# Tuning a minibinder against the cysteine protease YraA

A lone tryptophan marks the binding site on the bacterial cysteine protease YraA. The site also includes a short strand with accessible backbone groups and a helical surface where small nonpolar side chains lie among charged ones. Every structure and outcome described here is computed, and none rests on a binding measurement.

Target sequence: MTTAAVVLIDGFEEIEALATVDILRRGGVDVTTASLTDSQVVTGGHNIPVQADAMFADVDVQGADVLIIPGGTTAFDEHDGLKKEVVARADADKYVAAICAAPMVLGGLGLLKGKNATCYPGFEKYCEGAVILDAPAVVDGKVITGHGPGWALEFALSILAEVVSVKKAAEVRSGLLLDGPNIP

Starting minibinder, 64 residues: QRSQKEALAAQLLRLLEKALKEDDDGDDEDDYEVARYIYEQAARFVDPEVGEELFEEYRERRGR

This is the structural model for those sequences.
Amino acid sequence: MTTAAVVLIDGFEEIEALATVDILRRGGVDVTTASLTDSQVVTGGHNIPVQADAMFADVDVQGADVLIIPGGTTAFDEHDGLKKEVVARADADKYVAAICAAPMVLGGLGLLKGKNATCYPGFEKYCEGAVILDAPAVVDGKVITGHGPGWALEFALSILAEVVSVKKAAEVRSGLLLDGPNIP
Amino acid sequence: QRSQKEALAAQLLRLLEKALKEDDDGDDEDDYEVARYIYEQAARFVDPEVGEELFEEYRERRGR
Repeated sequence: MTTAAVVLIDGFEEIEALATVDILRRGGVDVTTASLTDSQVVTGGHNIPVQADAMFADVDVQGADVLIIPGGTTAFDEHDGLKKEVVARADADKYVAAICAAPMVLGGLGLLKGKNATCYPGFEKYCEGAVILDAPAVVDGKVITGHGPGWALEFALSILAEVVSVKKAAEVRSGLLLDGPNIP
Repeated sequence: QRSQKEALAAQLLRLLEKALKEDDDGDDEDDYEVARYIYEQAARFVDPEVGEELFEEYRERRGR
């Protein structure tokens, strides 16, 4: 069973986090949402309270097949426990995915040097050493980055393609009806 | 800009090769869904002509 950890902190982007959870679960991934706060209820940047599945301290982040950081806030970059887990995953050649503002967490840790990546406009300067691409999602080795909330579906499907299969990503994409309507 | 298009094309070629290395015992509908997925990734983010090329290459190399 493929597993994923999605971290939540107050101010997180609801579209990015919840679309990713939804899509990965459609793909058969065992997804755990993990609160980085002192509460299991985490409120997104548009005032949607979400009950995380667990507190971050109780999640086996290193045992997960992918660690996923939504955007919406720079507060993820201030969480030392999260950054420790990101470094440990990178050192172990394990998947890390970040979207919107969240690629700054990877950039600040030196993990984007020489890699292709994407991020929310204006955050390129925090992605030190990266080649920033104007794309919905970018996969470079074990690092997956996403552009922003309007591309959360493509970001999540890229994760699914990497950690499960391209076939599974295509199946889920079709079930989301993303093939149509064909609007000229 | 040219460098960006080349980087995105390389990403899509890696996606194609990954798809081709996966399950060889799918049916025609599964192959079409994968080809469509590859098409949409390429057409949206590079251009539709690249999408058509990768769609046809996947279908052709799967032999269906």

The binder's helix 1 runs from target L133, past the strand at A137 to V139, to V166. Helix 2 covers target K167 to S174 and reaches the tryptophan, W151. All mutations are in the binder, and each design is compared with its parent, the best design so far.

## Design 1: V34Q

V34Q, in helix 2, is predicted to weaken binding. Both side chains rest against target K167 and A170, so the likely cost is a polar amide where a compact nonpolar group sat. A new salt bridge between binder R14 and target E162 does not compensate, and V34 stays.

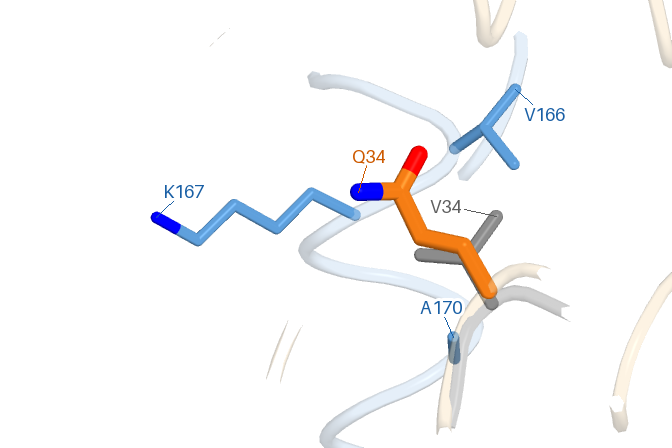
V34Q beside target V166, K167 and A170, with the old side chain gray, the new one orange and target residues blue. Throughout, dashed lines are the polar contacts of just the one model drawn; some don't hold up in repeat predictions, and the text doesn't count them.

## Design 2: Y37F

Y37F, also in helix 2, gives a predicted gain. Tyrosine contacts target V166, A169, A170 and R173; phenylalanine keeps these and adds L157 and A161. Removing the hydroxyl probably lets the ring settle into this mostly nonpolar pocket without burying a polar group. Binder L8, Q11 and F45 also gain contacts, with target A135, V139 and A137 respectively. This design becomes the parent.

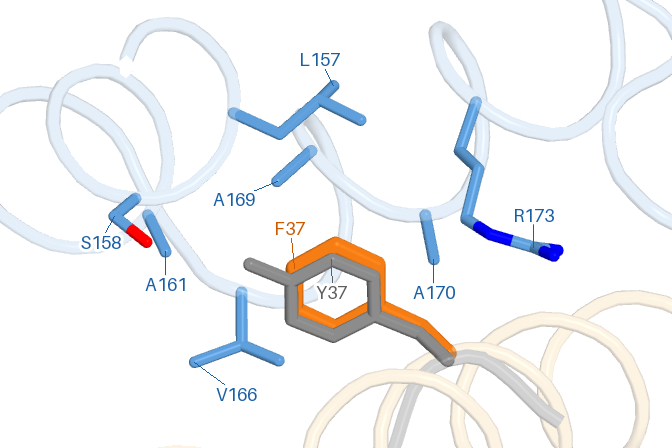
Y37F among target L157, A161, V166, A169, A170 and R173.

## Design 3: L8W and D25W

With L8W in helix 1 and D25W in the following loop, the modelled interface deteriorates sharply. Position 8 trades target L133 for P136, while position 25 gives up a salt bridge to target K167 and finds no lasting partner. Binder F37 also loses target L157 and A161. Added bulk, the lost charge pair or both may be responsible, and neither mutation is kept.

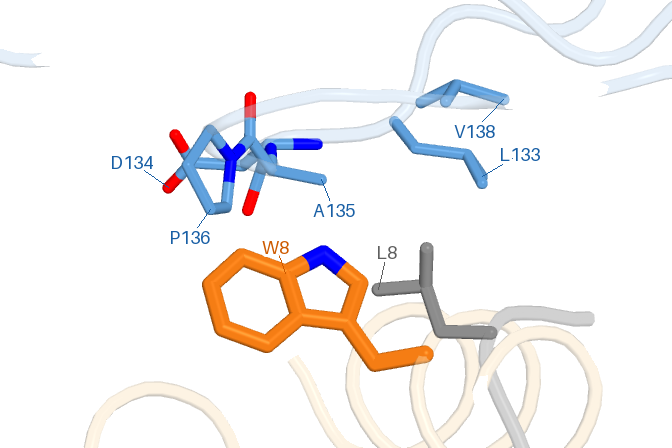
L8W beside target L133, A135 and P136.

## Design 4: R14Q and F45W

Pairing R14Q in helix 1 with F45W in helix 2 brings a predicted loss. Glutamine drops the hydrogen bond that arginine makes to the backbone of target V139. The larger ring at 45 keeps target P136 but leaves A137 and E154 for D134, A135 and W151. The two effects cannot be separated, and the parent stands.

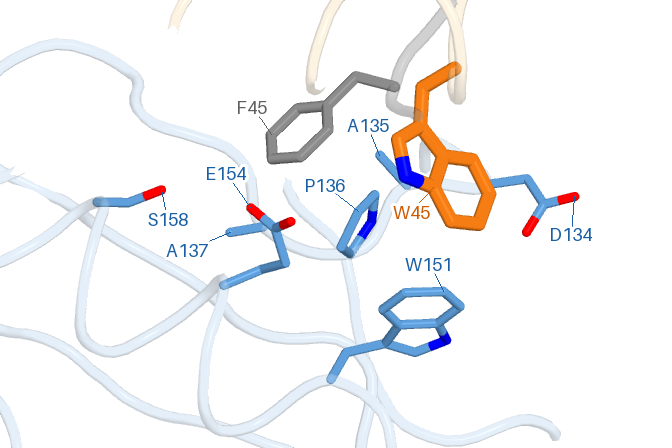
F45W with target D134 to A137, W151 and E154.

## Design 5: K18Y and F37Y

K18Y in helix 1, combined with the reversion F37Y, is predicted to weaken binding greatly. Lysine lies against target E162 and V166, which tyrosine only grazes. Restoring the hydroxyl at 37 removes the contacts with target L157 and A161, and design 2 suggests that this explains part of the loss. Both mutations are discarded.

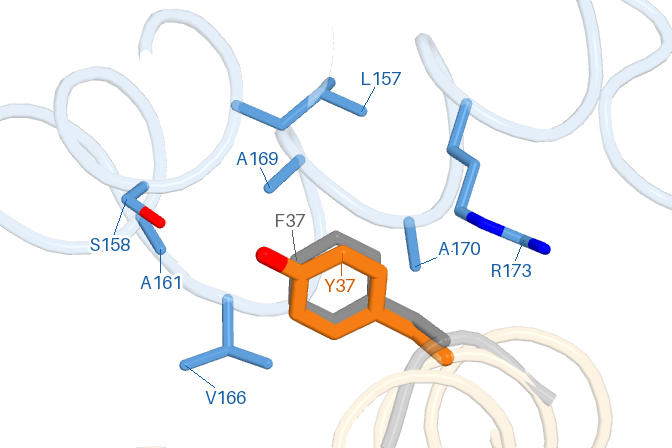
F37Y among target L157, A161, V166 and R173.

## Design 6: Q4Y

Q4Y, near the start of helix 1, produces a predicted loss. Tyrosine still lies against target L133 and D134 but lacks glutamine's hydrogen bond to the D134 backbone, a plausible cause. Farther away, the salt bridge between binder E40 and target R173 disappears. Q4 is retained.

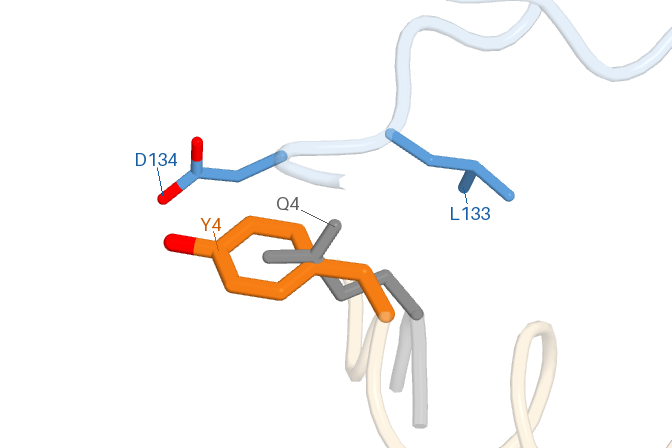
Q4Y next to target L133 and D134.

## Design 7: E22D and Y39F

E22D in helix 1 and Y39F in helix 2 together give a large predicted loss. Glutamate hydrogen-bonds to the backbone of target V166 and K167 at the start of a helix, a favorable place for a carboxylate. The shorter aspartate keeps only the bond to V166. Position 39 meanwhile loses contact with target P184. Either change could matter, and the parent is unchanged.

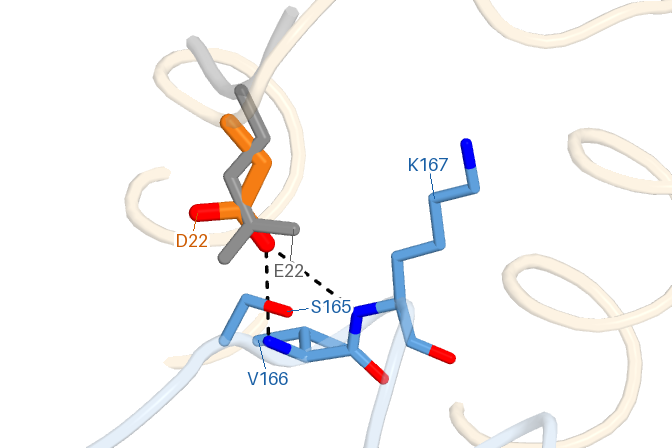
E22D beside target S165, V166 and K167.

## Design 8: Q11E and F37L

When Q11E in helix 1 accompanies F37L, the modelled interface deteriorates. Glutamine's amide, both a donor and an acceptor, hydrogen-bonds to the backbone of target A137 and V139. Glutamate loses these bonds and brings a negative charge near target E162. Leucine at 37 retains only target A170 and R173, apparently underfilling the pocket. Both are plausible costs, and neither mutation goes forward.

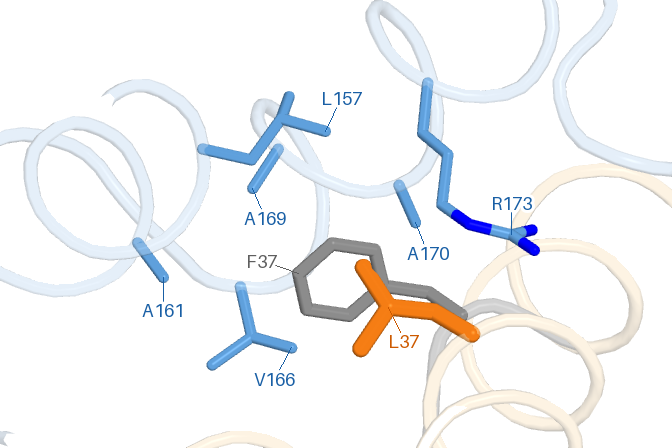
F37L with target L157, A161, V166, A169, A170 and R173.

## Design 9: F45V

F45V is predicted to weaken binding. Valine touches target A135 and P136 but misses A137 and E154, and binder L8 and Q11 also lose some packing. Tryptophan in design 4 misses the same two target residues, suggesting that phenylalanine's shape suits this spot. F45 remains.

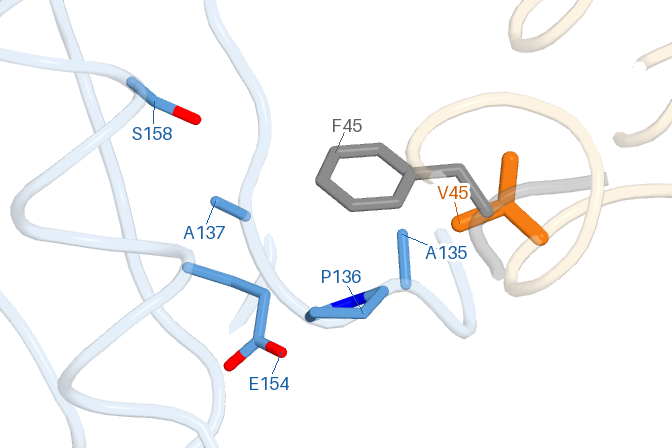
F45V near target A135, P136, A137 and E154.

## Design 10: R44I

With R44I in helix 2, the modelled interface improves. Arginine lies against target W151 and forms a salt bridge with E154, but also sits near the positive target R173. Isoleucine keeps the tryptophan contact and sheds both charge interactions. Nonpolar packing and relief from repulsion appear to outweigh the lost salt bridge. This design is the new parent.

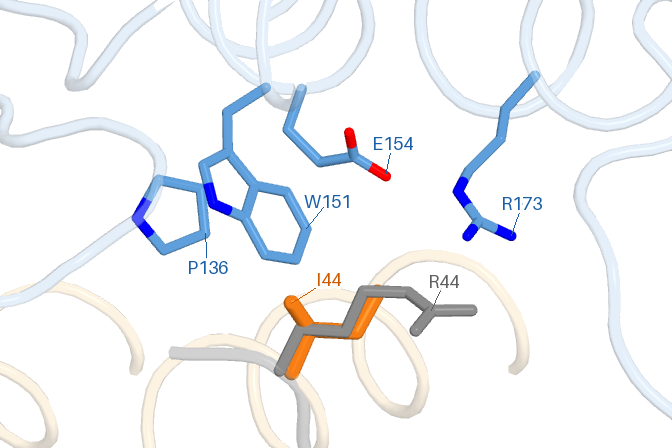
R44I beside target W151, E154 and R173.

## Design 11: K18Y

K18Y on its own yields a predicted loss. As in design 5, the ring makes only glancing contact with target E162 and V166. Lysine probably fits better because its flexible chain can lie along the valine while its charge complements the glutamate. K18 stays.

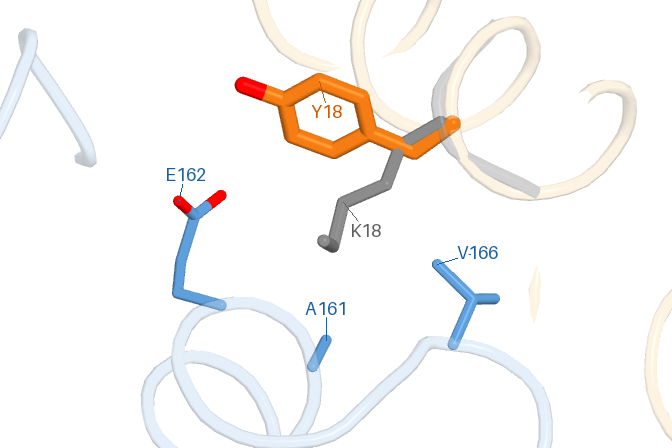
K18Y near target A161, E162 and V166.

## Design 12: Q4E

Q4E leaves predicted binding about the same. Glutamate preserves the packing against target L133 and D134 and the hydrogen bond to the D134 backbone, despite that residue's like charge. Set beside Q4Y, this suggests that the bond matters more than neutrality. The parent keeps Q4.

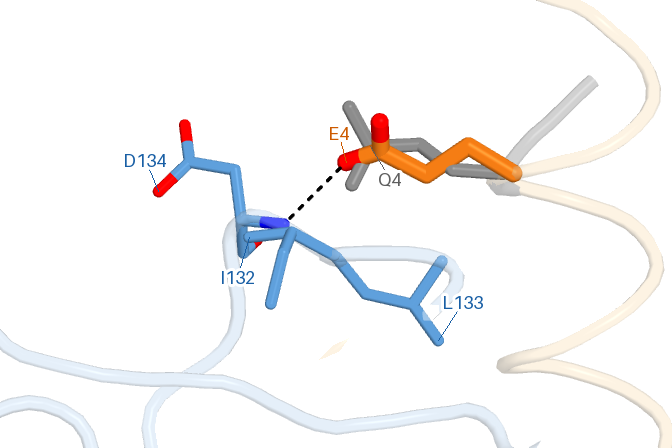
Q4E beside target I132, L133 and D134.

## Design 13: D23N and E33L

D23N in the loop and E33L in helix 2 are together predicted to strengthen binding. Glutamate at 33 only skims target A170, E171 and S174, whereas leucine sits against A170 and E171. Position 23, previously without a stable contact, now brushes target K167. Binder R14 gains a salt bridge to target E162, while binder E22 loses its bond to the target K167 backbone.

Better packing and less negative charge near target E171 offer a likely explanation, but neither mutation is tested alone. Both pass into the new parent.

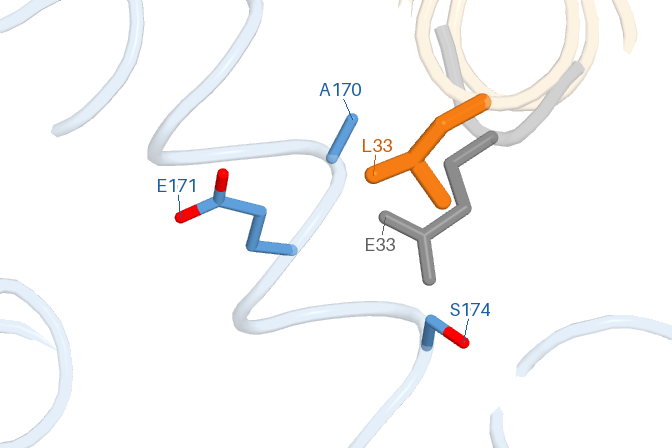
E33L with target A170, E171 and S174.

## Design 14: D30E and Y32R

D30E and Y32R, both in helix 2, make no clear difference to predicted binding. Either acid at 30 forms a salt bridge with target K167, and arginine at 32 forfeits only a marginal contact with target I183. The pair is not adopted.

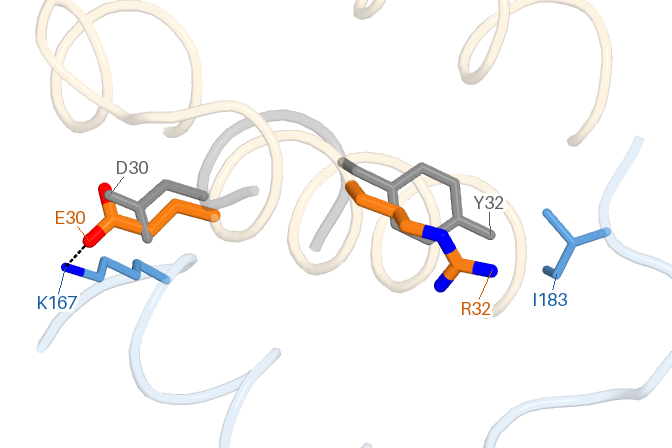
D30E and Y32R with target K167 and I183.

## Design 15: D30E

With D30E alone, the modelled interface holds steady. The packing and salt bridge with target K167 persist, presumably because the flexible lysine accommodates either length of acid. D30 is retained.

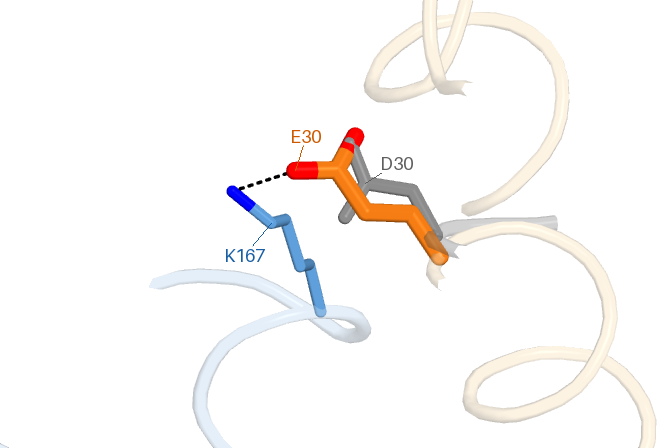
D30E next to target K167.

## Design 16: E40N

E40N, in helix 2, is predicted to be roughly neutral. Glutamate forms a salt bridge with target R173 and a hydrogen bond to the G180 backbone, but lies near the negative target D179. Asparagine gives up both bonds and hydrogen-bonds to D179 instead, so the changes may cancel. E40 stays.

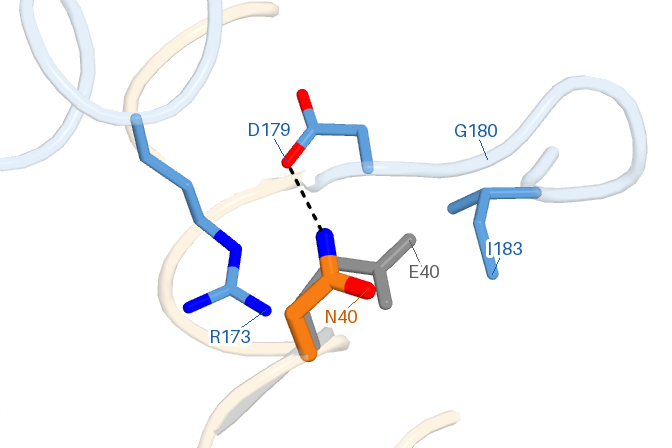
E40N among target R173, D179, G180 and I183.

## Design 17: G63A

G63A, in the binder's C-terminal loop, leaves predicted binding essentially unchanged. Neither glycine nor alanine makes lasting contact with the target, and the mutation is not carried forward.

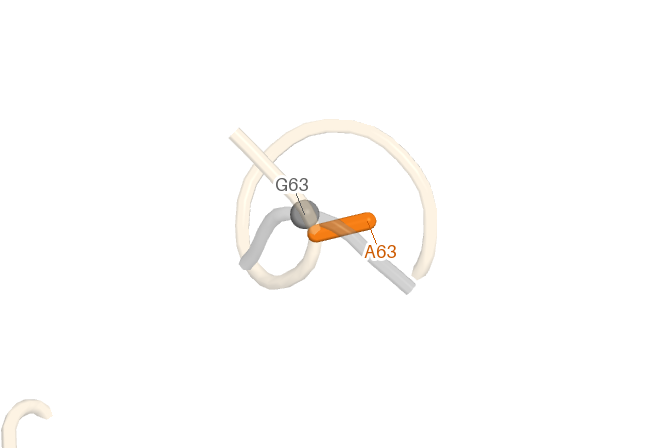
G63A, with no target residue close enough to be drawn.

## The final design

Design 13 is the best overall. It carries D23N, E33L, Y37F and R44I, which together give a large predicted gain over the starting binder.

Final sequence: QRSQKEALAAQLLRLLEKALKENDDGDDEDDYLVARFIYEQAAIFVDPEVGEELFEEYRERRGR

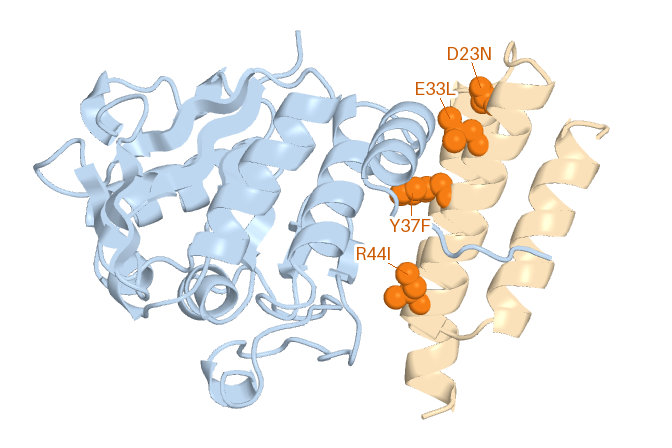
The final complex, with the target pale blue, the binder pale orange and side chains that differ from the start as orange spheres.

## What YraA wants from a binder

On helix 2, the predictions favor well-fitted nonpolar side chains: phenylalanine at 37 for the pocket lined by target L157 and A161, isoleucine at 44 against target W151, and phenylalanine at 45 over target P136 and A137. Valine is preferred to glutamine at 34. Leucine at 33 is supported only together with D23N.

On helix 1, they favor polar side chains that reach the target's backbone, namely Q11, E22 and glutamine or glutamate at 4, along with lysine at 18 beside target E162. The evidence for Q11 and E22 comes from paired mutations. Elsewhere there is more latitude: either acid serves at 30, and glutamate or asparagine at 40.

The predictions argue against tyrosine at 4, 18 or 37 and valine at 45. Less certainly, because each comes with a second mutation, they disfavor tryptophan at 8, 25 or 45, glutamate at 11, aspartate at 22 and leucine at 37. Across this site, modelled binding appears to benefit from matching shape and preserving backbone hydrogen bonds more than from adding bulk.